# A helical minibinder against NADH-quinone oxidoreductase subunit E

The starting design is a 64-residue minibinder that lays two of its helices against subunit E of NADH-quinone oxidoreductase from Actinomycetota. All structures and binding effects described here come from computation, and none is an experimental observation.

Target sequence: MTRQAPGTRAPADVLAAVPVEERLILPCLQRIQNSFGYVTDDSVDAVAGFLNVSRAEVIGVLTYYHDLRRTPPPAVAVAVCVAEACQAQGSRSLIHDIEVDFRIAVGEQSASAPIEFAKTYCLGNCALGPAVMVNGRLVGRCDIGRVRAAVAAAQEGIR

Starting binder: SAVEALKRHIIEDFKYYRRRLRRYRREGGSLEERFELAQLRHKLRDAARAFGLYREYRREVLGQ

Folding the sequences together gives this model.
């Protein structure tokens, strides 16, 4: 978590730092989520006030984009790239290995699971396939060993 | 209406993507930023399809 003077971070502090060209509902919600892990009701009110739009407009955007969370994320979130170029290079085999090793279905979320495994996409020019994101950190040329190591590192960082 | 307001916000997000992409191409950026842009483009394509904004998407996101 960030420490700073003059104090603890609030949604308004995050929004005040948003560049003028990014003062739109989606980018503001993304910055909120990057800072706090999810979008609280207070954050919705703060975005609405900051952009001078209705709460309903903010909720409309928030609910449409599924990667925006209204509840706390799991402790570890893993996203496996399934773009066709990366998939042909081994992401299907990697997904199988993950499902066997972690005993979980990739792409089927459990609300109570401590580790989430999801699918994601790139533009298909990923030179680092198969690519995986662990709590937002990119791990390229992944195999199951590298996934296990990255998950373990993310779990230790939570302490 | 609520739907029309959401469409307007989506179109502004198309323009935001274009600004970010132009800056990335001009100044470079991290591999993580490249993946974030790809994810954003994917989301915007899905939104364009869902709300019938493909002409706006082609113009703003694809530069056509």
């Amino acid at each position: 978590m960030t420490r700073q003077a003059p104090g603890t971070r609030a949604p308004a502090d995050v929004l005040a730092a948003v560049p003028v060209e990014e003062r739109l509902i989606l980018p503001c919600l993304q910055r909120i989520q990057n800072s706090f892990g999810y979008v609280t009701d207070d954050s919705v009110d703060a975005v609405a006030g900051f952009l001078n739009v209705s709460r309903a407009e903010v909720i409309g955007v928030l609910t449409y984009y599924h990667d925006l969370r209204r509840t706390p994320p799991p402790a570890v979130a893993v996203a496996v790239c399934v773009a066709e170029a990366c998939q042909a290079q081994g992401s299907r085999s990697l997904i199988h290995d993950i499902e066997v090793d972690f005993r979980i279905a990739v792409g089927e979320q459990s609300a109570s699971a401590p580790i989430e495994f999801a699918k994601t996409y790139c533009l298909g020019n990923c030179a680092l396939g198969p690519a995986v994101m662990v709590n937002g950190r990119l791990v390229g040329r992944c195999d199951i060993g590298r996934v296990r190591a990255a998950v373990a590192a993310a779990q230790e960082g939570i302490r | 209406s609520a739907v029309e307001a959401l469409k307007r916000h989506i179109i502004e997000d198309f323009k935001y993507y274009r600004r970010r992409l132009r800056r990335y191409r001009r100044e470079g950026g991290s591999l993580e930023e490249r993946f974030e842009l790809a994810q954003l483009r994917h989301k915007l394509r899905d939104a364009a399809r869902a709300f019938g904004l493909y002409r706006e998407y082609r113009r703003e996101v694809l530069g056509q």

The binder's first helix runs along target Leu24 to Pro27, Glu57 and Val61. Its second reaches from target Leu138, past Thr120 to Cys122, to Tyr64 and Tyr65. Each variant is compared with the incumbent, the best design so far. Changes always refer to binder residues.

## Leu6→Tyr and Tyr16→Leu

In the first helix, Leu6 rests on target Val61, and Tyr16 covers target Glu22, Leu24 and Pro27. The variant is predicted to bind much more weakly, and no reliable placement emerges. Crowding at position 6 or loss of the broad ring at 16 could be responsible.

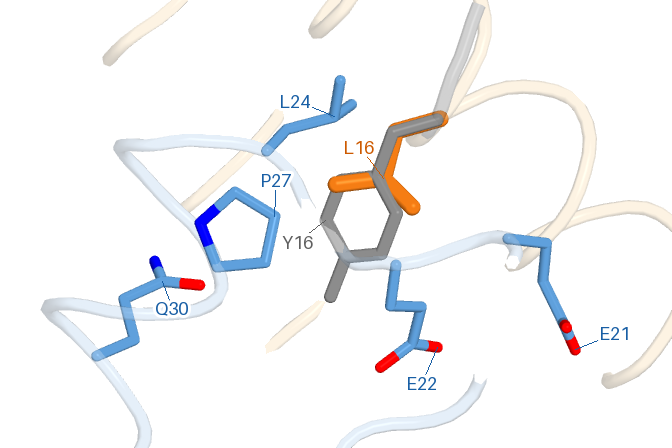
Tyr16→Leu beside target Glu22, Leu24 and Pro27, with the old side chain gray, the new one orange and target residues blue. These views use one predicted model apiece and draw its polar contacts as dashes; the discussion ignores those that don't recur across predictions.

## Leu31→Met, Arg34→Gln and Gln39→Asn

In the second helix, Leu31 contacts target Leu138, Arg34 grazes target Asn125, and Gln39 hydrogen-bonds to target Thr120. Predicted binding is tighter, and this variant becomes the incumbent.

Met31 reaches target Leu128 as well as Leu138, Gln34 lies against target Leu123, and Asn39 bonds to target Asp67. Binder Glu32 also engages target Met133 and the Leu138 backbone. Better coverage of this nonpolar patch may explain the gain, though no single change can be credited.

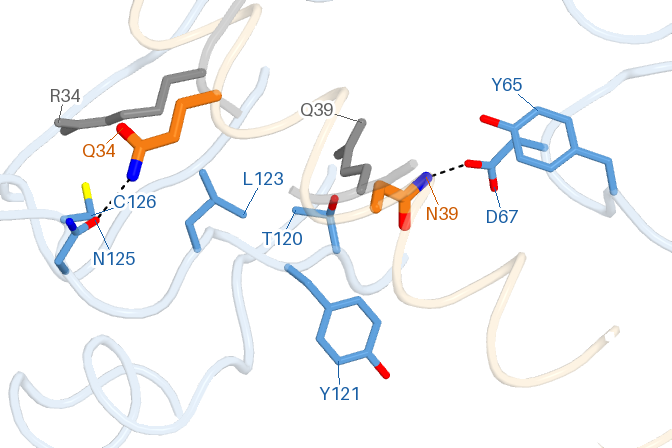
Gln39→Asn and Arg34→Gln with target Asp67, Thr120, Leu123 and Asn125.

## Phe35→Tyr and Arg41→Leu

Phe35 nestles among target Cys81, Thr120, Tyr121, Cys122, Cys126, Ala131 and Leu138, while Arg41 only brushes target Cys122 and Leu123. Predicted binding is essentially unchanged, so the incumbent stays.

Tyr35 gains target Met133 but leaves Cys81, Thr120 and Ala131, and Leu41 makes no lasting contact. The pocket appears to accept either aromatic ring.

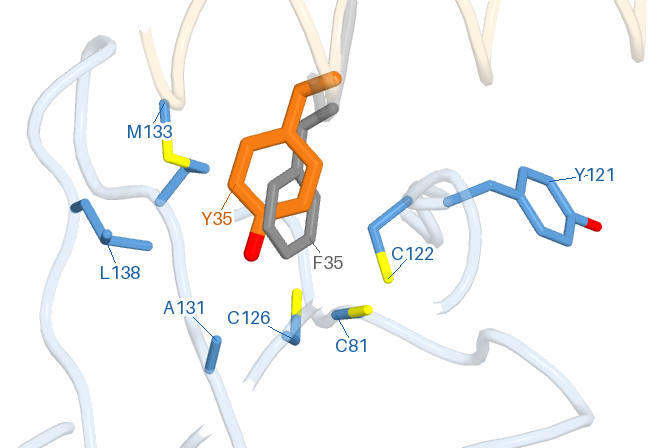
Phe35→Tyr among target Cys81, Tyr121, Cys122, Met133 and Leu138.

## Ala38→Phe and Arg41→Met

Ala38 fits against target Tyr121, Cys122 and Leu123, with Arg41 at the margin. This pair is predicted to bind more weakly.

Phe38 loses target Cys122, and Met41 has no stable partner. Binder Met31 also parts from target Leu128 and Leu138, suggesting that the bulky ring props the helix away from the surface.

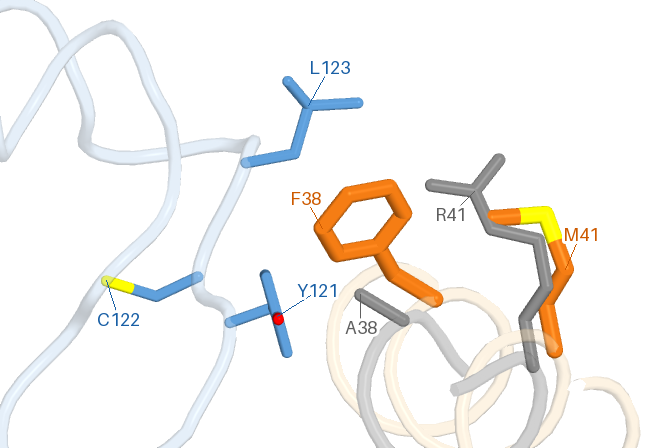
Ala38→Phe and Arg41→Met beside target Tyr121, Cys122 and Leu123.

## Phe14→Met, Glu36→Arg and Lys43→Arg

Phe14 and Glu36 have no persistent target contact, and Lys43 lies against target Tyr65. The variant is predicted to bind more tightly and takes over as the incumbent.

Arg43 keeps that contact and forms a salt bridge with target Asp67, while Met14 and Arg36 remain unengaged. Arginine's broad charged group suits a site with both a ring and a carboxylate, although indirect help from the other changes is possible.

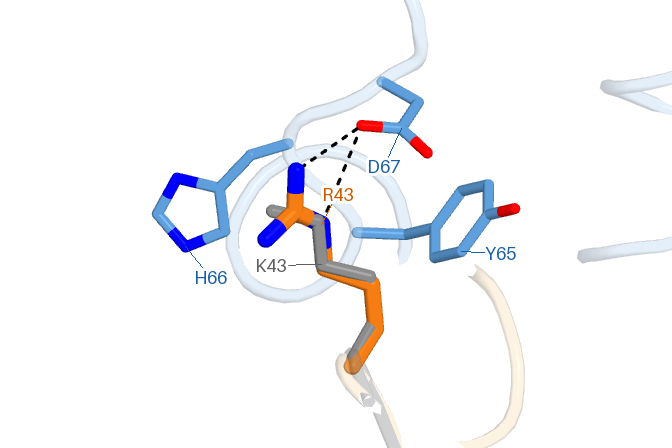
Lys43→Arg with target Tyr65, His66 and Asp67.

## Leu6→Phe, Glu12→Met and Tyr54→Glu

Leu6 sits on target Gly60 and Val61, and Glu12 on target Leu24. Tyr54, in the third helix, has no regular partner on the target. Much weaker binding is predicted.

Phe6 extends to target Tyr64, Met12 still meets Leu24, and Glu54 stays clear. These contacts do not explain the loss.

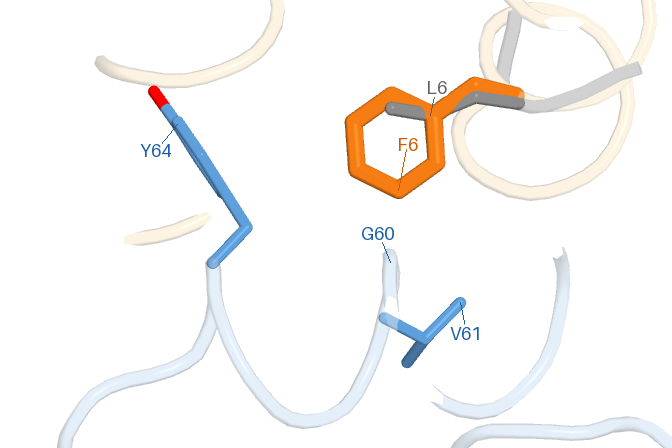
Leu6→Phe against target Gly60, Val61 and Tyr64.

## Glu12→Met, Asp46→Pro and Tyr54→Glu

Of the three residues replaced, only Glu12 holds a steady contact, with target Leu24. The result is a design predicted to bind more weakly.

Met12 preserves the contact, Pro46 and Glu54 add none, and binder Asn39 switches from target Asp67 to Thr120 and the Tyr121 backbone. Suspicion falls on the changes shared with the previous variant, at positions 12 and 54.

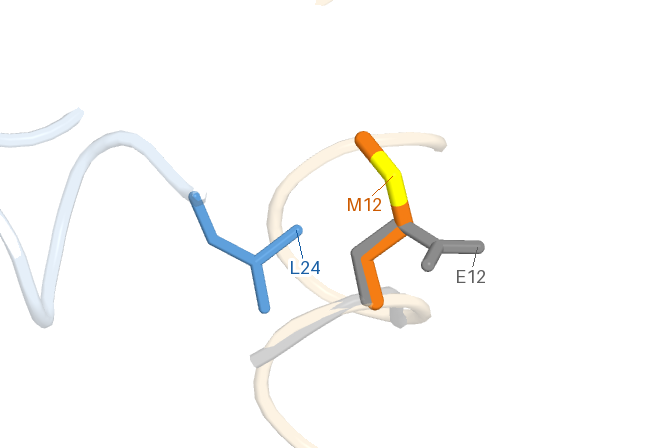
Glu12→Met next to target Leu24.

## His9→Gln, Met31→Glu and Asn39→Glu

His9 lies on target Ile25 and Val61 and hydrogen-bonds to target Glu57. Met31 touches target Leu138, and Asn39 bonds to target Asp67. The variant is expected to bind far more weakly and has no dependable binding mode.

Each change is a plausible cause: the histidine ring is lost, a charge replaces a nonpolar contact, and a carboxylate is placed near an aspartate.

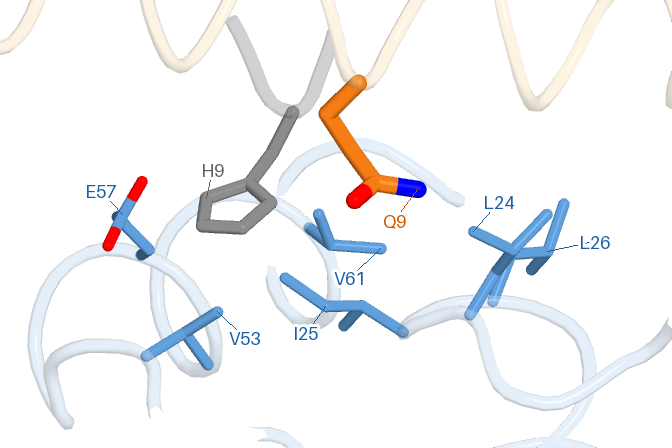
His9→Gln with target Ile25, Glu57 and Val61.

## Leu6→Phe and Asp46→Pro

Leu6 contacts target Gly60 and Val61, whereas Asp46 has no firm contact. The variant is predicted to bind about as tightly as the incumbent, which is retained.

Phe6 trades target Val61 for Tyr64, which Pro46 just reaches. Binder Asp13 and Tyr16 gain hydrogen bonds to target Tyr65 and Gln30 respectively, while the Arg43 salt bridge disappears. Gains and losses may cancel, and a ring at position 6 seems tolerable in this setting.

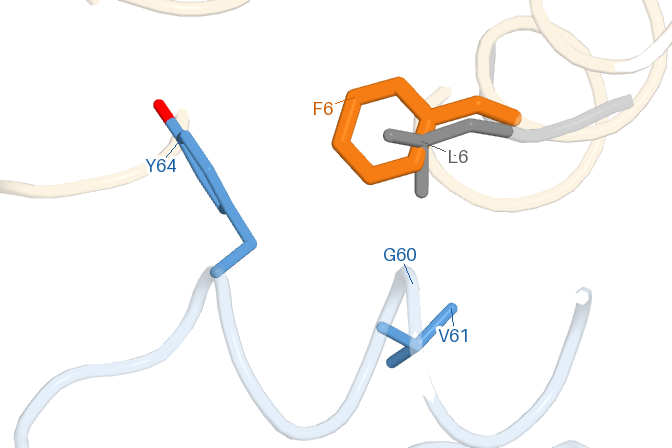
Leu6→Phe near target Gly60, Val61 and Tyr64.

## Glu12→Met and Asp46→Pro

Glu12 again starts against target Leu24, and Asp46 without a steady partner. Here the prediction is weaker binding.

Met12 stays on Leu24, and Pro46 skims target Tyr64. Since Pro46 was tolerated alongside Phe6, and every variant carrying Met12 has fared worse, Met12 is the likelier liability. Its contacts do not show why.

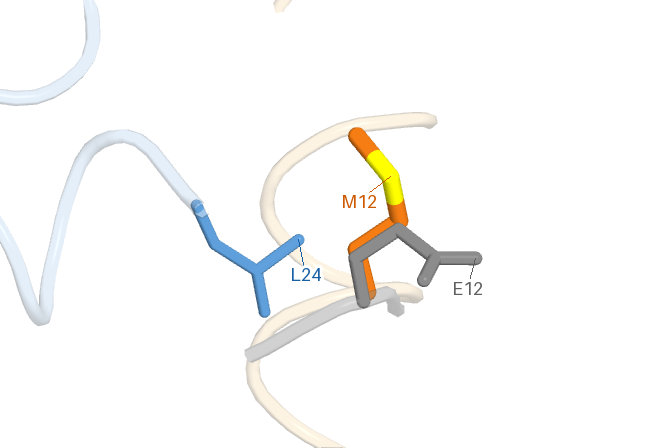
Glu12→Met at target Leu24.

## Ala5→Tyr, Glu32→Pro and Leu40→His

Ala5 abuts target Glu57, and Leu40 rests on target Tyr65. Glu32 contacts target Met133 and Leu138 and hydrogen-bonds to the latter's backbone. Predicted binding weakens sharply, and the binder finds no convincing position.

Proline cannot make the glutamate's side-chain hydrogen bond and may distort the helix. Added bulk at position 5 or polarity at 40 could also contribute.

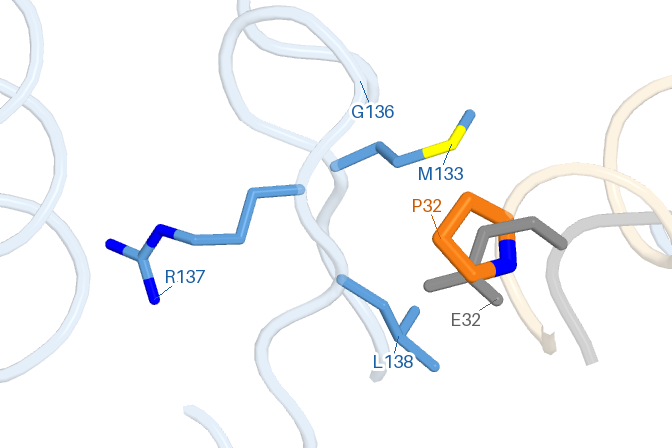
Glu32→Pro beside target Met133, Gly136 and Leu138.

## Tyr17→His, Gln34→Thr and Phe35→Met

Tyr17 lightly touches target Leu123, Gln34 lies against it, and Phe35 fills the pocket around target Cys122. The combination is predicted to bind much more weakly, with its placement left uncertain.

A flexible methionine may fill the pocket less well than phenylalanine or tyrosine, and threonine is less suited to a helix than glutamine. The effects cannot be separated.

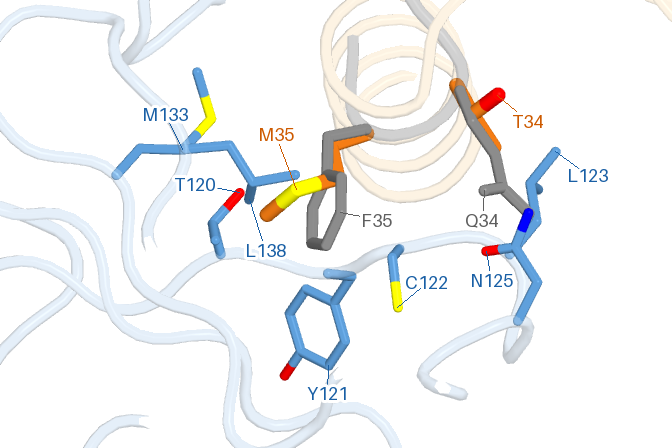
Phe35→Met and Gln34→Thr with target Tyr121, Cys122, Leu123 and Leu138.

## Ala5→Gly and Leu40→Ile

Ala5 contacts target Glu57, and Leu40 contacts target Tyr65. These two changes bring much weaker predicted binding.

Gly5 scarcely reaches Glu57, and Ile40 only grazes target Leu26, Gln30 and Tyr65. Both replacements are also poorer helix formers, so looser packing and less stable helices may outweigh the contacts gained elsewhere.

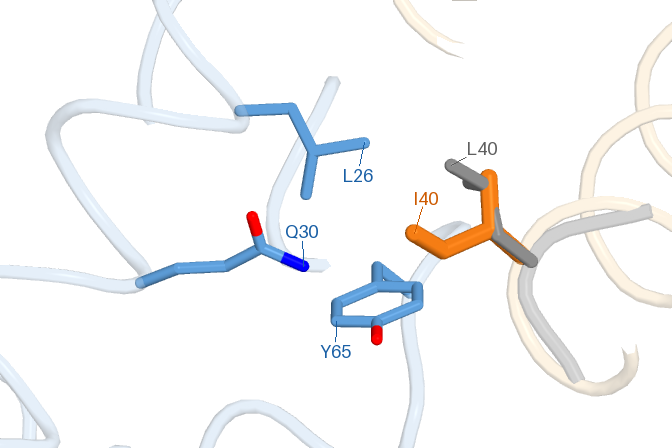
Leu40→Ile near target Leu26, Gln30 and Tyr65.

## Arg19→Gln and Leu44→Phe

Arg19 hydrogen-bonds to the backbone of target Glu21, and Leu44 makes only glancing contact with target Tyr64. The variant is predicted to bind more tightly, making it the new incumbent.

Gln19 gives up the bond, but Phe44 settles against target Tyr65, to which binder Asp13 now hydrogen-bonds. Binder Asn39 moves to target Thr120, and Arg43 loses its salt bridge. Better enclosure of Tyr65 probably more than repays these losses.

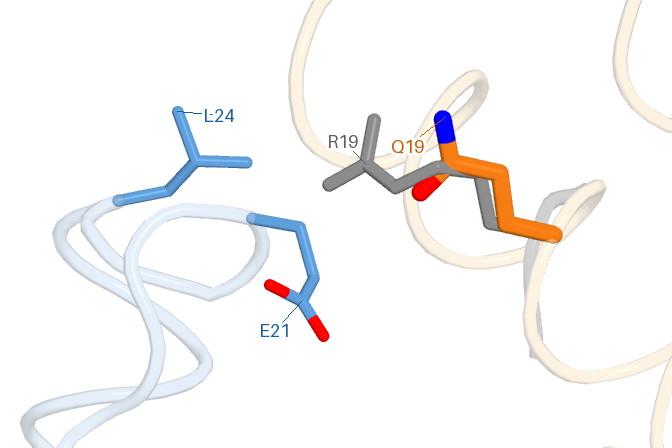
Arg19→Gln beside target Glu21 and Leu24.

## Phe44→Leu and Asp46→Pro

Phe44 presses against target Tyr65, and Asp46 brushes target Tyr64. A large drop in binding strength is predicted.

Leu44 keeps only a faint contact with Tyr65, Pro46 still brushes Tyr64, and binder Arg43 loses its packing against that residue and its bond to the Tyr64 backbone. The result supports a role for the ring at 44, though proline may also disturb the helix here.

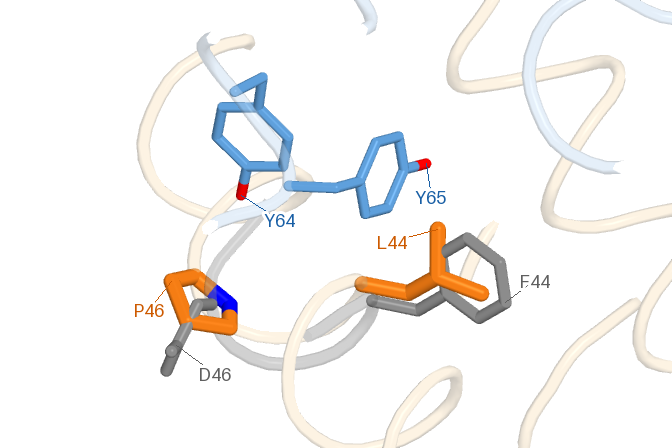
Phe44→Leu and Asp46→Pro with target Tyr64 and Tyr65.

## Ile11→Val and Gln19→Arg

Ile11 has no sustained target contact, and Gln19 is just within reach of target Glu21. Predicted binding hardly moves, and the incumbent stands.

Val11 remains unengaged, while Arg19 restores the hydrogen bond to the Glu21 backbone. That bond seems to matter little, which again points to Phe44 as the source of the earlier gain.

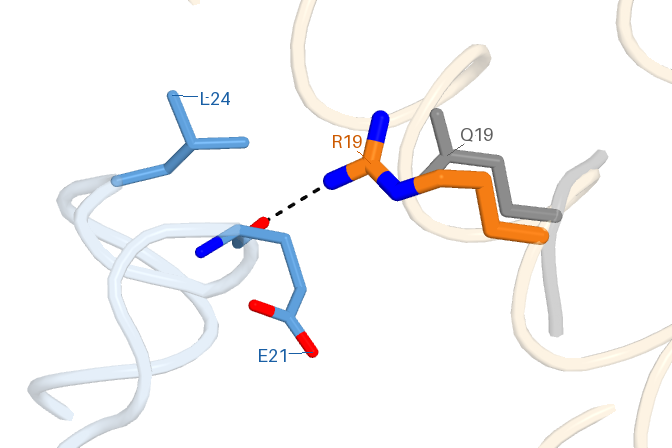
Gln19→Arg next to target Glu21 and Leu24.

## The final design

The best design carries Phe14→Met, Arg19→Gln, Leu31→Met, Arg34→Gln, Glu36→Arg, Gln39→Asn, Lys43→Arg and Leu44→Phe. It is predicted to bind far more tightly than the start, through a confidently modelled interface.

Final binder: SAVEALKRHIIEDMKYYRQRLRRYRREGGSMEEQFRLANLRHRFRDAARAFGLYREYRREVLGQ

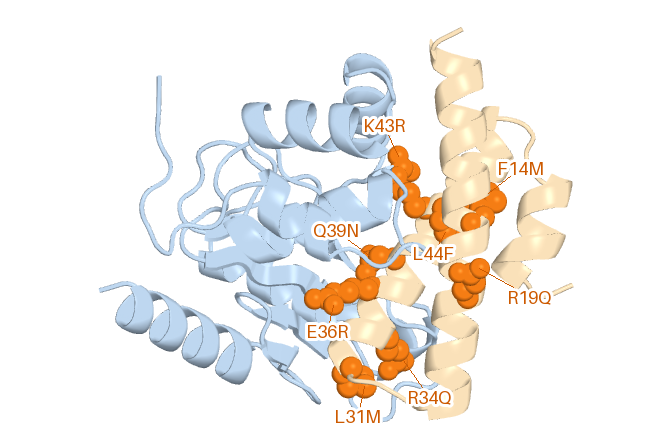
The final complex, with the target pale blue, the binder pale orange and side chains that differ from the start as orange spheres.

## What this target wants from a binder

The predictions favor close enclosure of target Tyr64 and Tyr65. The binder supplies this through an aromatic ring at 44, leucine at 40, a hydrogen-bonding aspartate at 13, and arginine at 43, which also bonds to target His66.

Across target Thr120 to Leu123 and Leu138, they favor an aromatic residue at binder position 35, a small one at 38, a nonpolar one at 31, and neutral amides at 34 and 39. On the first helix, they support keeping Leu6 against target Val61, His9 bonded to target Glu57, and Glu12 and Tyr16 over target Leu24. Positions 11 and 19 appear more forgiving.

Methionine at 12 and bulk at 38 look best avoided, as do glycine at 5, proline at 32, isoleucine at 40 and acidic residues at 31 and 39. Each was tested alongside other changes, so these cautions remain inferences.